# Designing a minibinder against a Nocardioides acylphosphatase

A tryptophan stands out from a helix of this acylphosphatase from unclassified Nocardioides, offering a broad aromatic surface right beside an arginine. Our binder for this site is a 93-residue miniprotein.

Target sequence: MSRAVEVKVSGEVQGVSFRWYAAQEAVRLELVGWIRNEPDGSVLGHFEGPTDAVEQMLAWCRDGSPSAHVSALAVRDVPLTDASDFRVDH

Starting binder: VPRRRRRSFSDRQIYQMLESIREDIRRIPRKVRESGDADDALEEVETMLEDFTRQFPDLASQPRFREAIKEVKNQLKRLRNRVRRRERRERRR

The predicted pose of the binder on its target:
Amino acid sequence: MSRAVEVKVSGEVQGVSFRWYAAQEAVRLELVGWIRNEPDGSVLGHFEGPTDAVEQMLAWCRDGSPSAHVSALAVRDVPLTDASDFRVDH
Amino acid sequence: VPRRRRRSFSDRQIYQMLESIREDIRRIPRKVRESGDADDALEEVETMLEDFTRQFPDLASQPRFREAIKEVKNQLKRLRNRVRRRERRERRR
Repeated sequence: MSRAVEVKVSGEVQGVSFRWYAAQEAVRLELVGWIRNEPDGSVLGHFEGPTDAVEQMLAWCRDGSPSAHVSALAVRDVPLTDASDFRVDH
Repeated sequence: VPRRRRRSFSDRQIYQMLESIREDIRRIPRKVRESGDADDALEEVETMLEDFTRQFPDLASQPRFREAIKEVKNQLKRLRNRVRRRERRERRR
């Protein structure tokens, strides 16, 4: 079954290679969507794919990149978008 | 519906990922001033790039990606030299 989520990652999460590691993990899990830095210092992501892969991606986001300090995750389910790949935005 | 290969990166994905690292590298000098330790952050980025080239050697060896990765590595080398000069100045009396 497919699921799409939007995730706001808060904490010390910009400037720590978060998007790089997240893109590798998302591609490894065969997820599509996007990830970007937000002006407020958070990282916002959209992860879409099989429910178990989305849940693994959420678990990854709770720890983040090796240098990240994640203080909060805000997760909401969103409609599927039929994205074709995973991209990194700014 | 045809199967897509999901375990490799497209050209666009690689350039987007490299650009995100260039952006993050620009933030390291500010973090060094605030935290006082840049060597771990710099080494982590270097290890990340070396691990990527090991995992995806065909991608990393393509001329355009090889040049883009080399430019990021050169940026890291210059930043490490700048950080080490700052640390030596801060240790002197």

Every structure here, and every verdict on whether binding rises, falls or holds, comes from computation rather than measurement.

At the outset, the binder's first helix crosses target Arg19 and Trp20, and its second helix meets Trp20 as well. Each step edits the current lead, initially the starting design, and an edit is carried forward only if it improves the prediction.

## 1. S20W

Given S20W, the variant is expected to fall far short of the current lead in binding. Binder Ser20, in the first helix, rests against target Arg19, with a backbone hydrogen bond between them. Tryptophan instead contacts target Trp20, Ala23, Val27 and Val88. The binder shifts, gaining hydrogen bonds to target Tyr21 and Gln24 but losing one to the Phe86 backbone. The ring is probably too large for the original fit.

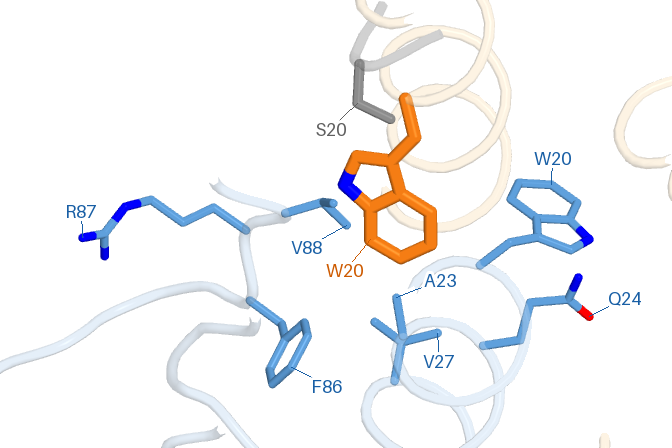
S20W near target Trp20, Ala23 and Val88, with the old binder laid onto the new pose (old side chain gray, new orange, target residues blue). Throughout, dashed lines are the polar contacts of just the one model drawn; the text counts only contacts that most of the models share.

## 2. E23P

If the binder takes on E23P, its engagement will likely be severely impaired. Binder Glu23, in the first helix, forms a salt bridge with target Arg19, and the proline variant finds no reliable pose. Proline removes the charge and may also distort the helix.

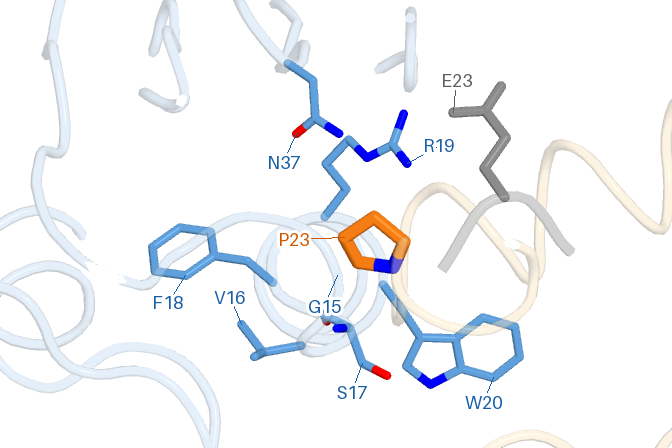
E23P overlaid on the earlier pose, near target Arg19 and Trp20.

## 3. F9Q

The binder with F9Q should bind far less avidly than the current lead. Binder Phe9, in the loop before the first helix, lies against target Gln24 and Val27. Glutamine leaves the docking uncertain, plausibly because a polar amide covers valine poorly.

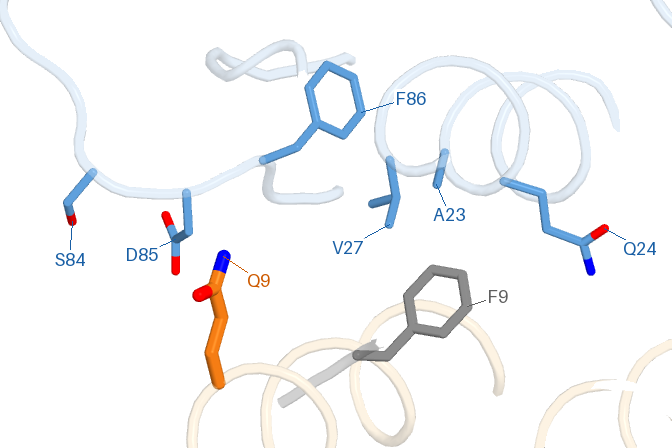
F9Q overlaid on the earlier pose, near target Gln24 and Val27.

## 4. M17Y

The M17Y variant is one to drop, with far worse predicted binding. Binder Met17, in the first helix, nestles against target Trp20 and Ala23. With tyrosine no dependable complex emerges, suggesting that a rigid ring cannot follow this surface as flexible methionine does.

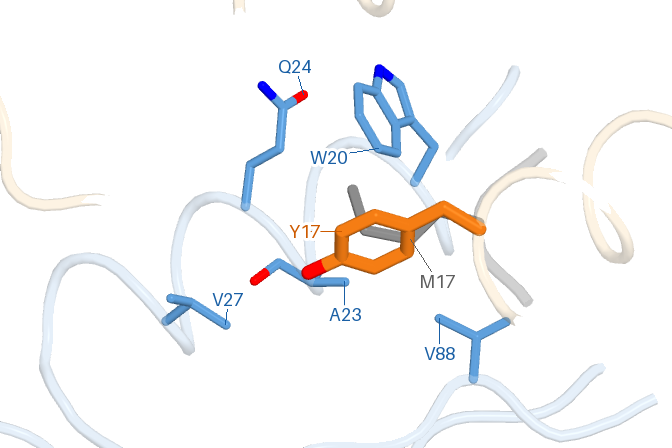
M17Y beside target Trp20 and Ala23.

## 5. F9K

According to the prediction, F9K makes the binder much worse at holding the target. Lysine replaces the ring lying on target Gln24 and Val27, and the placement again becomes uncertain. Like glutamine, it probably lacks the broad nonpolar face this patch needs.

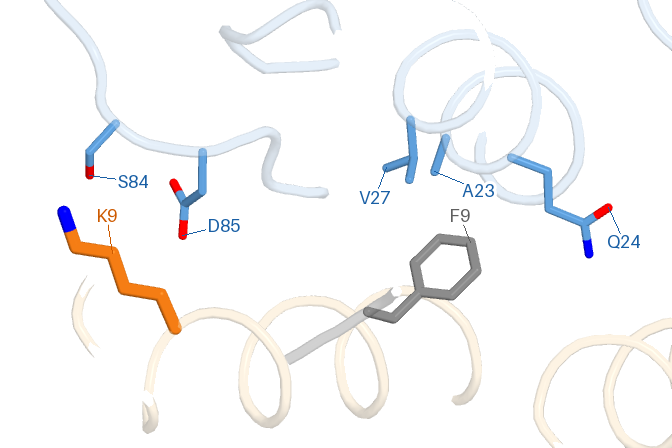
F9K overlaid on the earlier pose, near target Gln24 and Val27.

## 6. L49K

Given L49K, the variant is expected to fall short of the current lead. Binder Leu49 reaches target Trp20 from the second helix, whereas lysine makes no lasting contact. Binder Phe65 now meets the tryptophan, apparently without making up for the leucine.

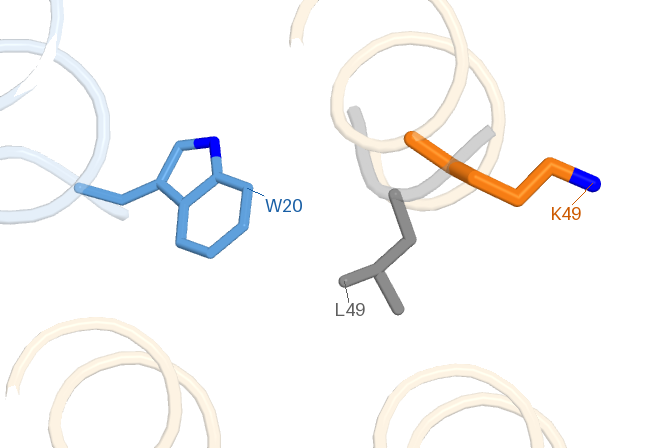
L49K with target Trp20.

## 7. D24Y

With D24Y, engagement will likely be greatly impaired. Binder Asp24, in the first helix, touches target Gly15, hydrogen-bonds to the Ser17 backbone and forms a salt bridge with Arg19. The tyrosine variant cannot be placed with confidence. A bulky neutral ring seems ill suited to replace that compact carboxylate.

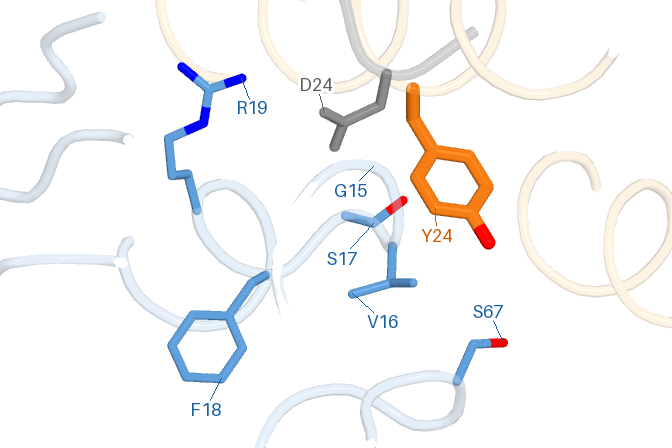
D24Y overlaid on the earlier pose, near target Gly15, Ser17 and Arg19.

## 8. D24L

The binder with D24L should bind much less avidly than the current lead. Leucine is nearer aspartate in size, but its side chain can neither hydrogen-bond to target Ser17 nor pair with Arg19. No convincing pose appears, pointing to lost polar chemistry rather than bulk alone.

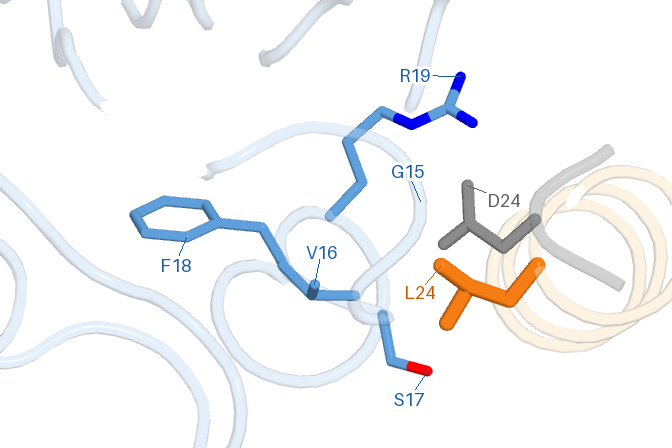
D24L overlaid on the earlier pose, near target Ser17 and Arg19.

## 9. L49R

The L49R variant is set aside, as its predicted binding is worse. Arginine, like lysine, gives up leucine's steady contact with target Trp20, although binder Gln16 gains a backbone hydrogen bond with target His90. A charged tip may prefer water to this nonpolar spot.

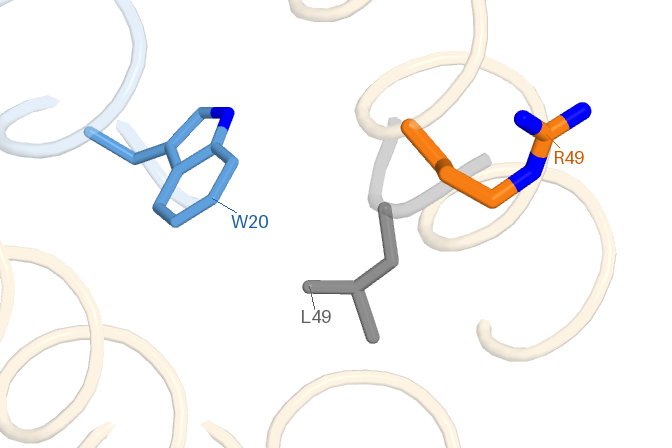
L49R with target Trp20.

## 10. E44Q

According to the prediction, E44Q makes the binder better at holding the target. Binder Glu44, in the second helix, touches target Pro66 and hydrogen-bonds to Ser67. Glutamine keeps the hydrogen bond without the proline contact, while binder Met17 gains contact with target Gln24. A neutral amide may be easier to bury beside this uncharged loop. This variant becomes the current lead.

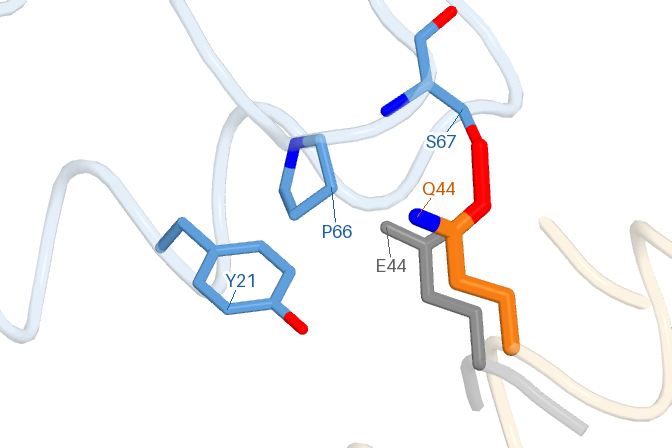
E44Q beside target Pro66 and Ser67.

## 11. E23L

Given E23L, the variant is expected to bind far more weakly than the current lead. The salt bridge to target Arg19 is no longer possible, and the docking is unresolved. Leucine suits helices, so the missing charge is the likelier cause.

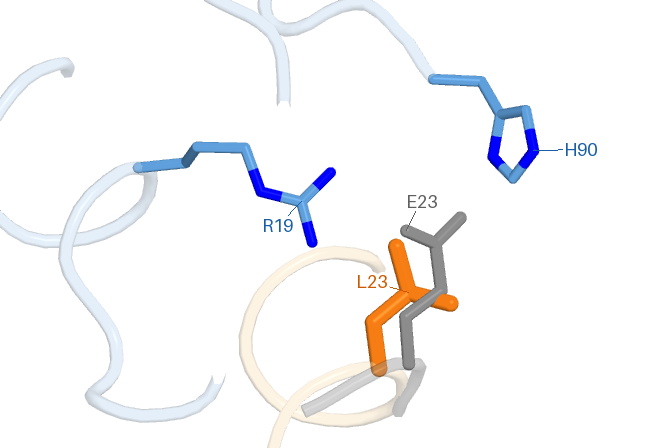
E23L overlaid on the earlier pose, near target Arg19 and His90.

## 12. Q16M

If the binder takes on Q16M, its engagement will likely suffer badly. Binder Gln16, in the first helix, lies along target Arg87 and Val88 and hydrogen-bonds to the Val88 backbone. Methionine preserves the packing but loses the bond, which suggests that the amide is what matters.

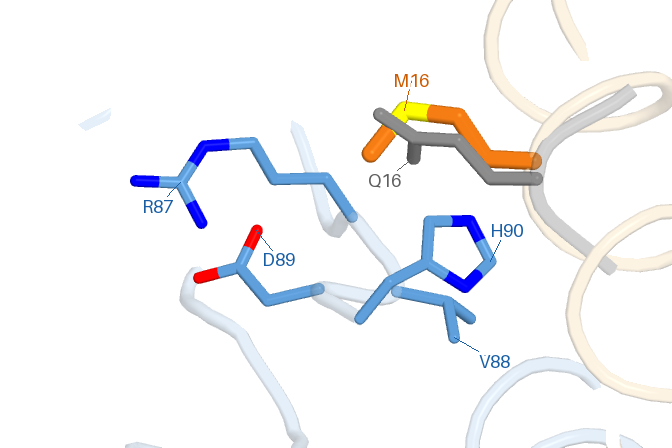
Q16M beside target Arg87 and Val88.

## 13. M17E

The binder with M17E should bind far less avidly than the current lead. Binder Met17 now contacts target Trp20, Ala23 and Gln24, and glutamate yields no trustworthy pose. Burying a charge there is probably costly. Taken with tyrosine, this suggests a need for both flexibility and nonpolar character.

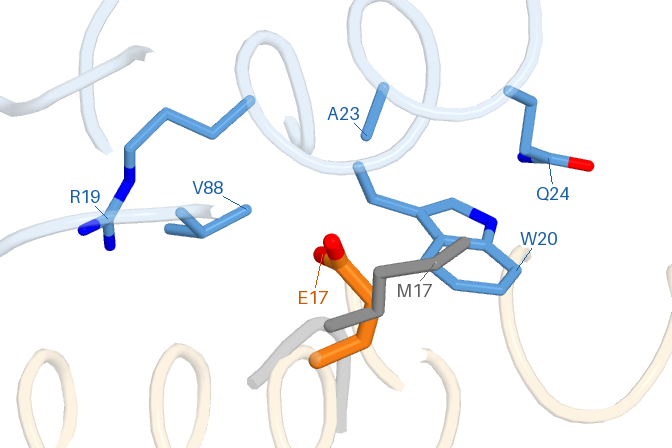
M17E beside target Trp20, Ala23 and Gln24.

## 14. E23W

The E23W variant is dropped, with much worse predicted binding. Tryptophan could in principle stack against target Arg19, but it replaces the salt bridge and no clear binding mode results. Every substitute tried here lacks the negative charge, the simplest shared explanation.

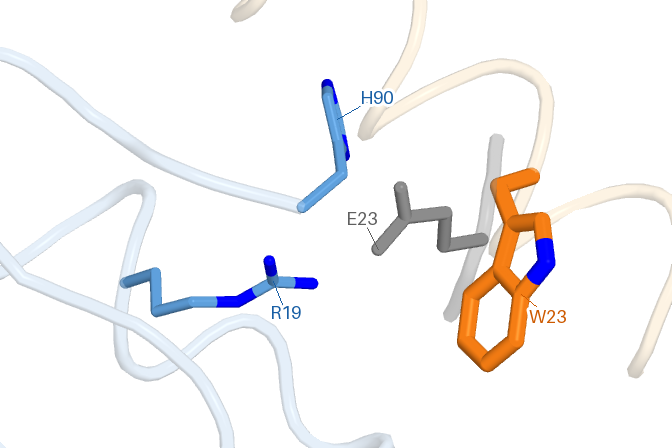
E23W near target Arg19 and His90.

## 15. R12E

According to the prediction, R12E makes the binder worse at holding the target. Binder Arg12, in the first helix, pairs with target Asp85 while sitting near the like-charged Arg87. Glutamate holds on to neither. Losing the salt bridge seems to outweigh any relief from repulsion.

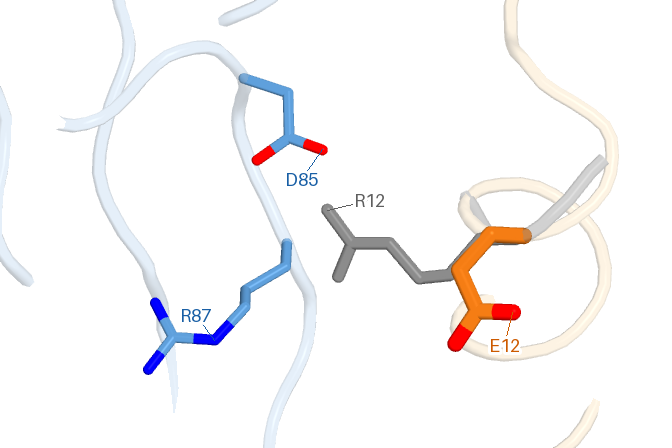
R12E near target Asp85 and Arg87.

## 16. F52Y

Given F52Y, the variant is expected to fall far behind the current lead. At this second-helix position, both rings lie against target Trp20. Binder Glu19 gains contact with target His90, and binder Met17 loses target Gln24. These contacts do not explain so large a decline, though burying the added hydroxyl might.

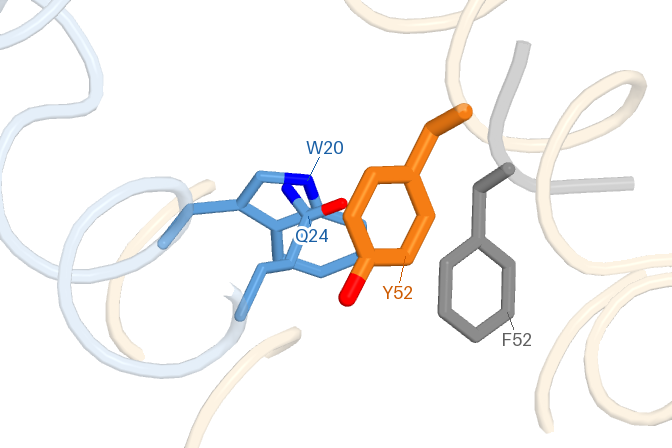
F52Y beside target Trp20 and Gln24.

## 17. Q16L

With Q16L, engagement will likely be sharply impaired. Leucine only grazes target Arg87, Val88 and His90, losing both glutamine's close fit and its bond to the Val88 backbone. As with methionine, a nonpolar side chain seems unable to stand in for the amide.

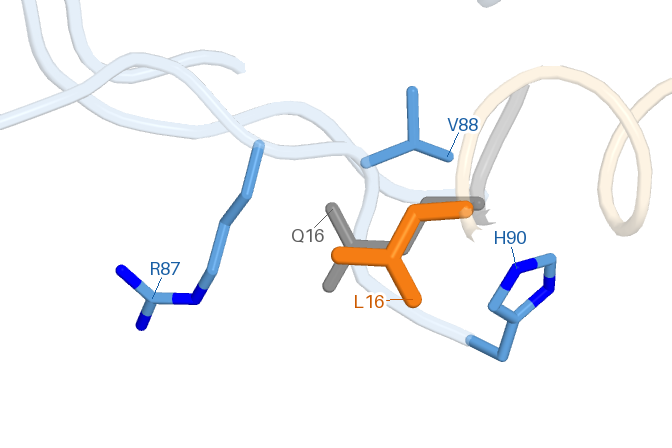
Q16L near target Arg87, Val88 and His90.

## 18. L49H

The binder with L49H should bind far less avidly than the current lead. Histidine does not sustain leucine's contact with target Trp20, although binder Arg6, Glu19 and Phe56 pick up target Glu30, His90 and Gln24, respectively. Polarity again seems unwelcome, but the contacts leave the steeper decline unexplained.

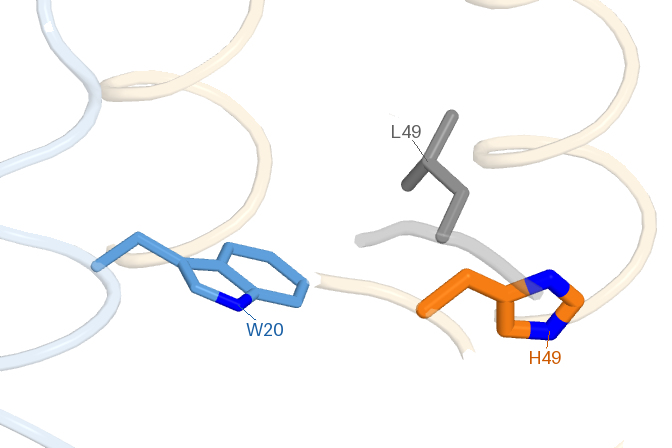
L49H with target Trp20.

## 19. I21A

The I21A variant is a keeper, predicted to bind better than the current lead. Binder Ile21, in the first helix, touches target Ser17 and Trp20, while alanine touches only Trp20. Binder Gln44 trades its hydrogen bond to target Ser67 for bonds to Ser17 and the Gly15 backbone, and settles against Val16. Binder Met17 loses contact with target Gln24, and binder Arg27 its hydrogen bond to target Gln14. The smaller side chain plausibly makes room for Gln44 to reach this loop.

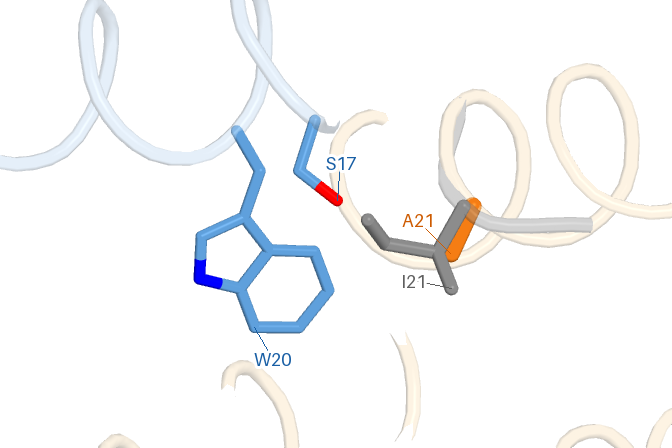
I21A beside target Ser17 and Trp20.

## The final design

The best design carries E44Q and I21A. Its interface is modelled with confidence, and it is predicted to bind far better than the start. I21A was tried only with Gln44 present, so its benefit may depend on that residue.

Final binder: VPRRRRRSFSDRQIYQMLESAREDIRRIPRKVRESGDADDALEQVETMLEDFTRQFPDLASQPRFREAIKEVKNQLKRLRNRVRRRERRERRR

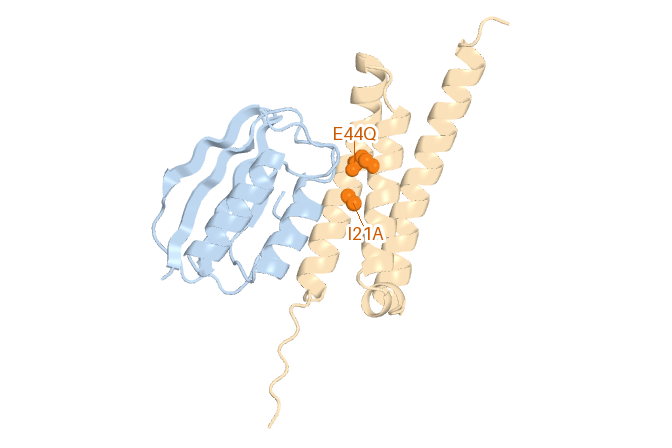
The final complex, with the target pale blue, the binder pale orange and the side chains that differ from the start as orange spheres.

## What this target wants

The predictions favor a nonpolar cradle for target Trp20, built from binder Met17, Leu18, Ala21, Met48, Leu49 and Phe52, with Phe9 covering target Gln24 and Val27. Leu18 and Met48 were never varied, so their roles rest on contacts alone.

Around that core, they favor matched polar groups: binder Glu23 and Asp24 for target Arg19, binder Arg12 for target Asp85, and the binder's Gln16 amide for the target's Val88 backbone. Near the target's Gly15 to Ser17 loop, a neutral amide at binder position 44 and a small residue at 21 fare best.

They disfavor polar or charged replacements at binder positions 9, 17 and 49, an added hydroxyl at 52, large rings at 17 and 20, charge reversal at 12, and nonpolar substitutes at 16, 23 and 24.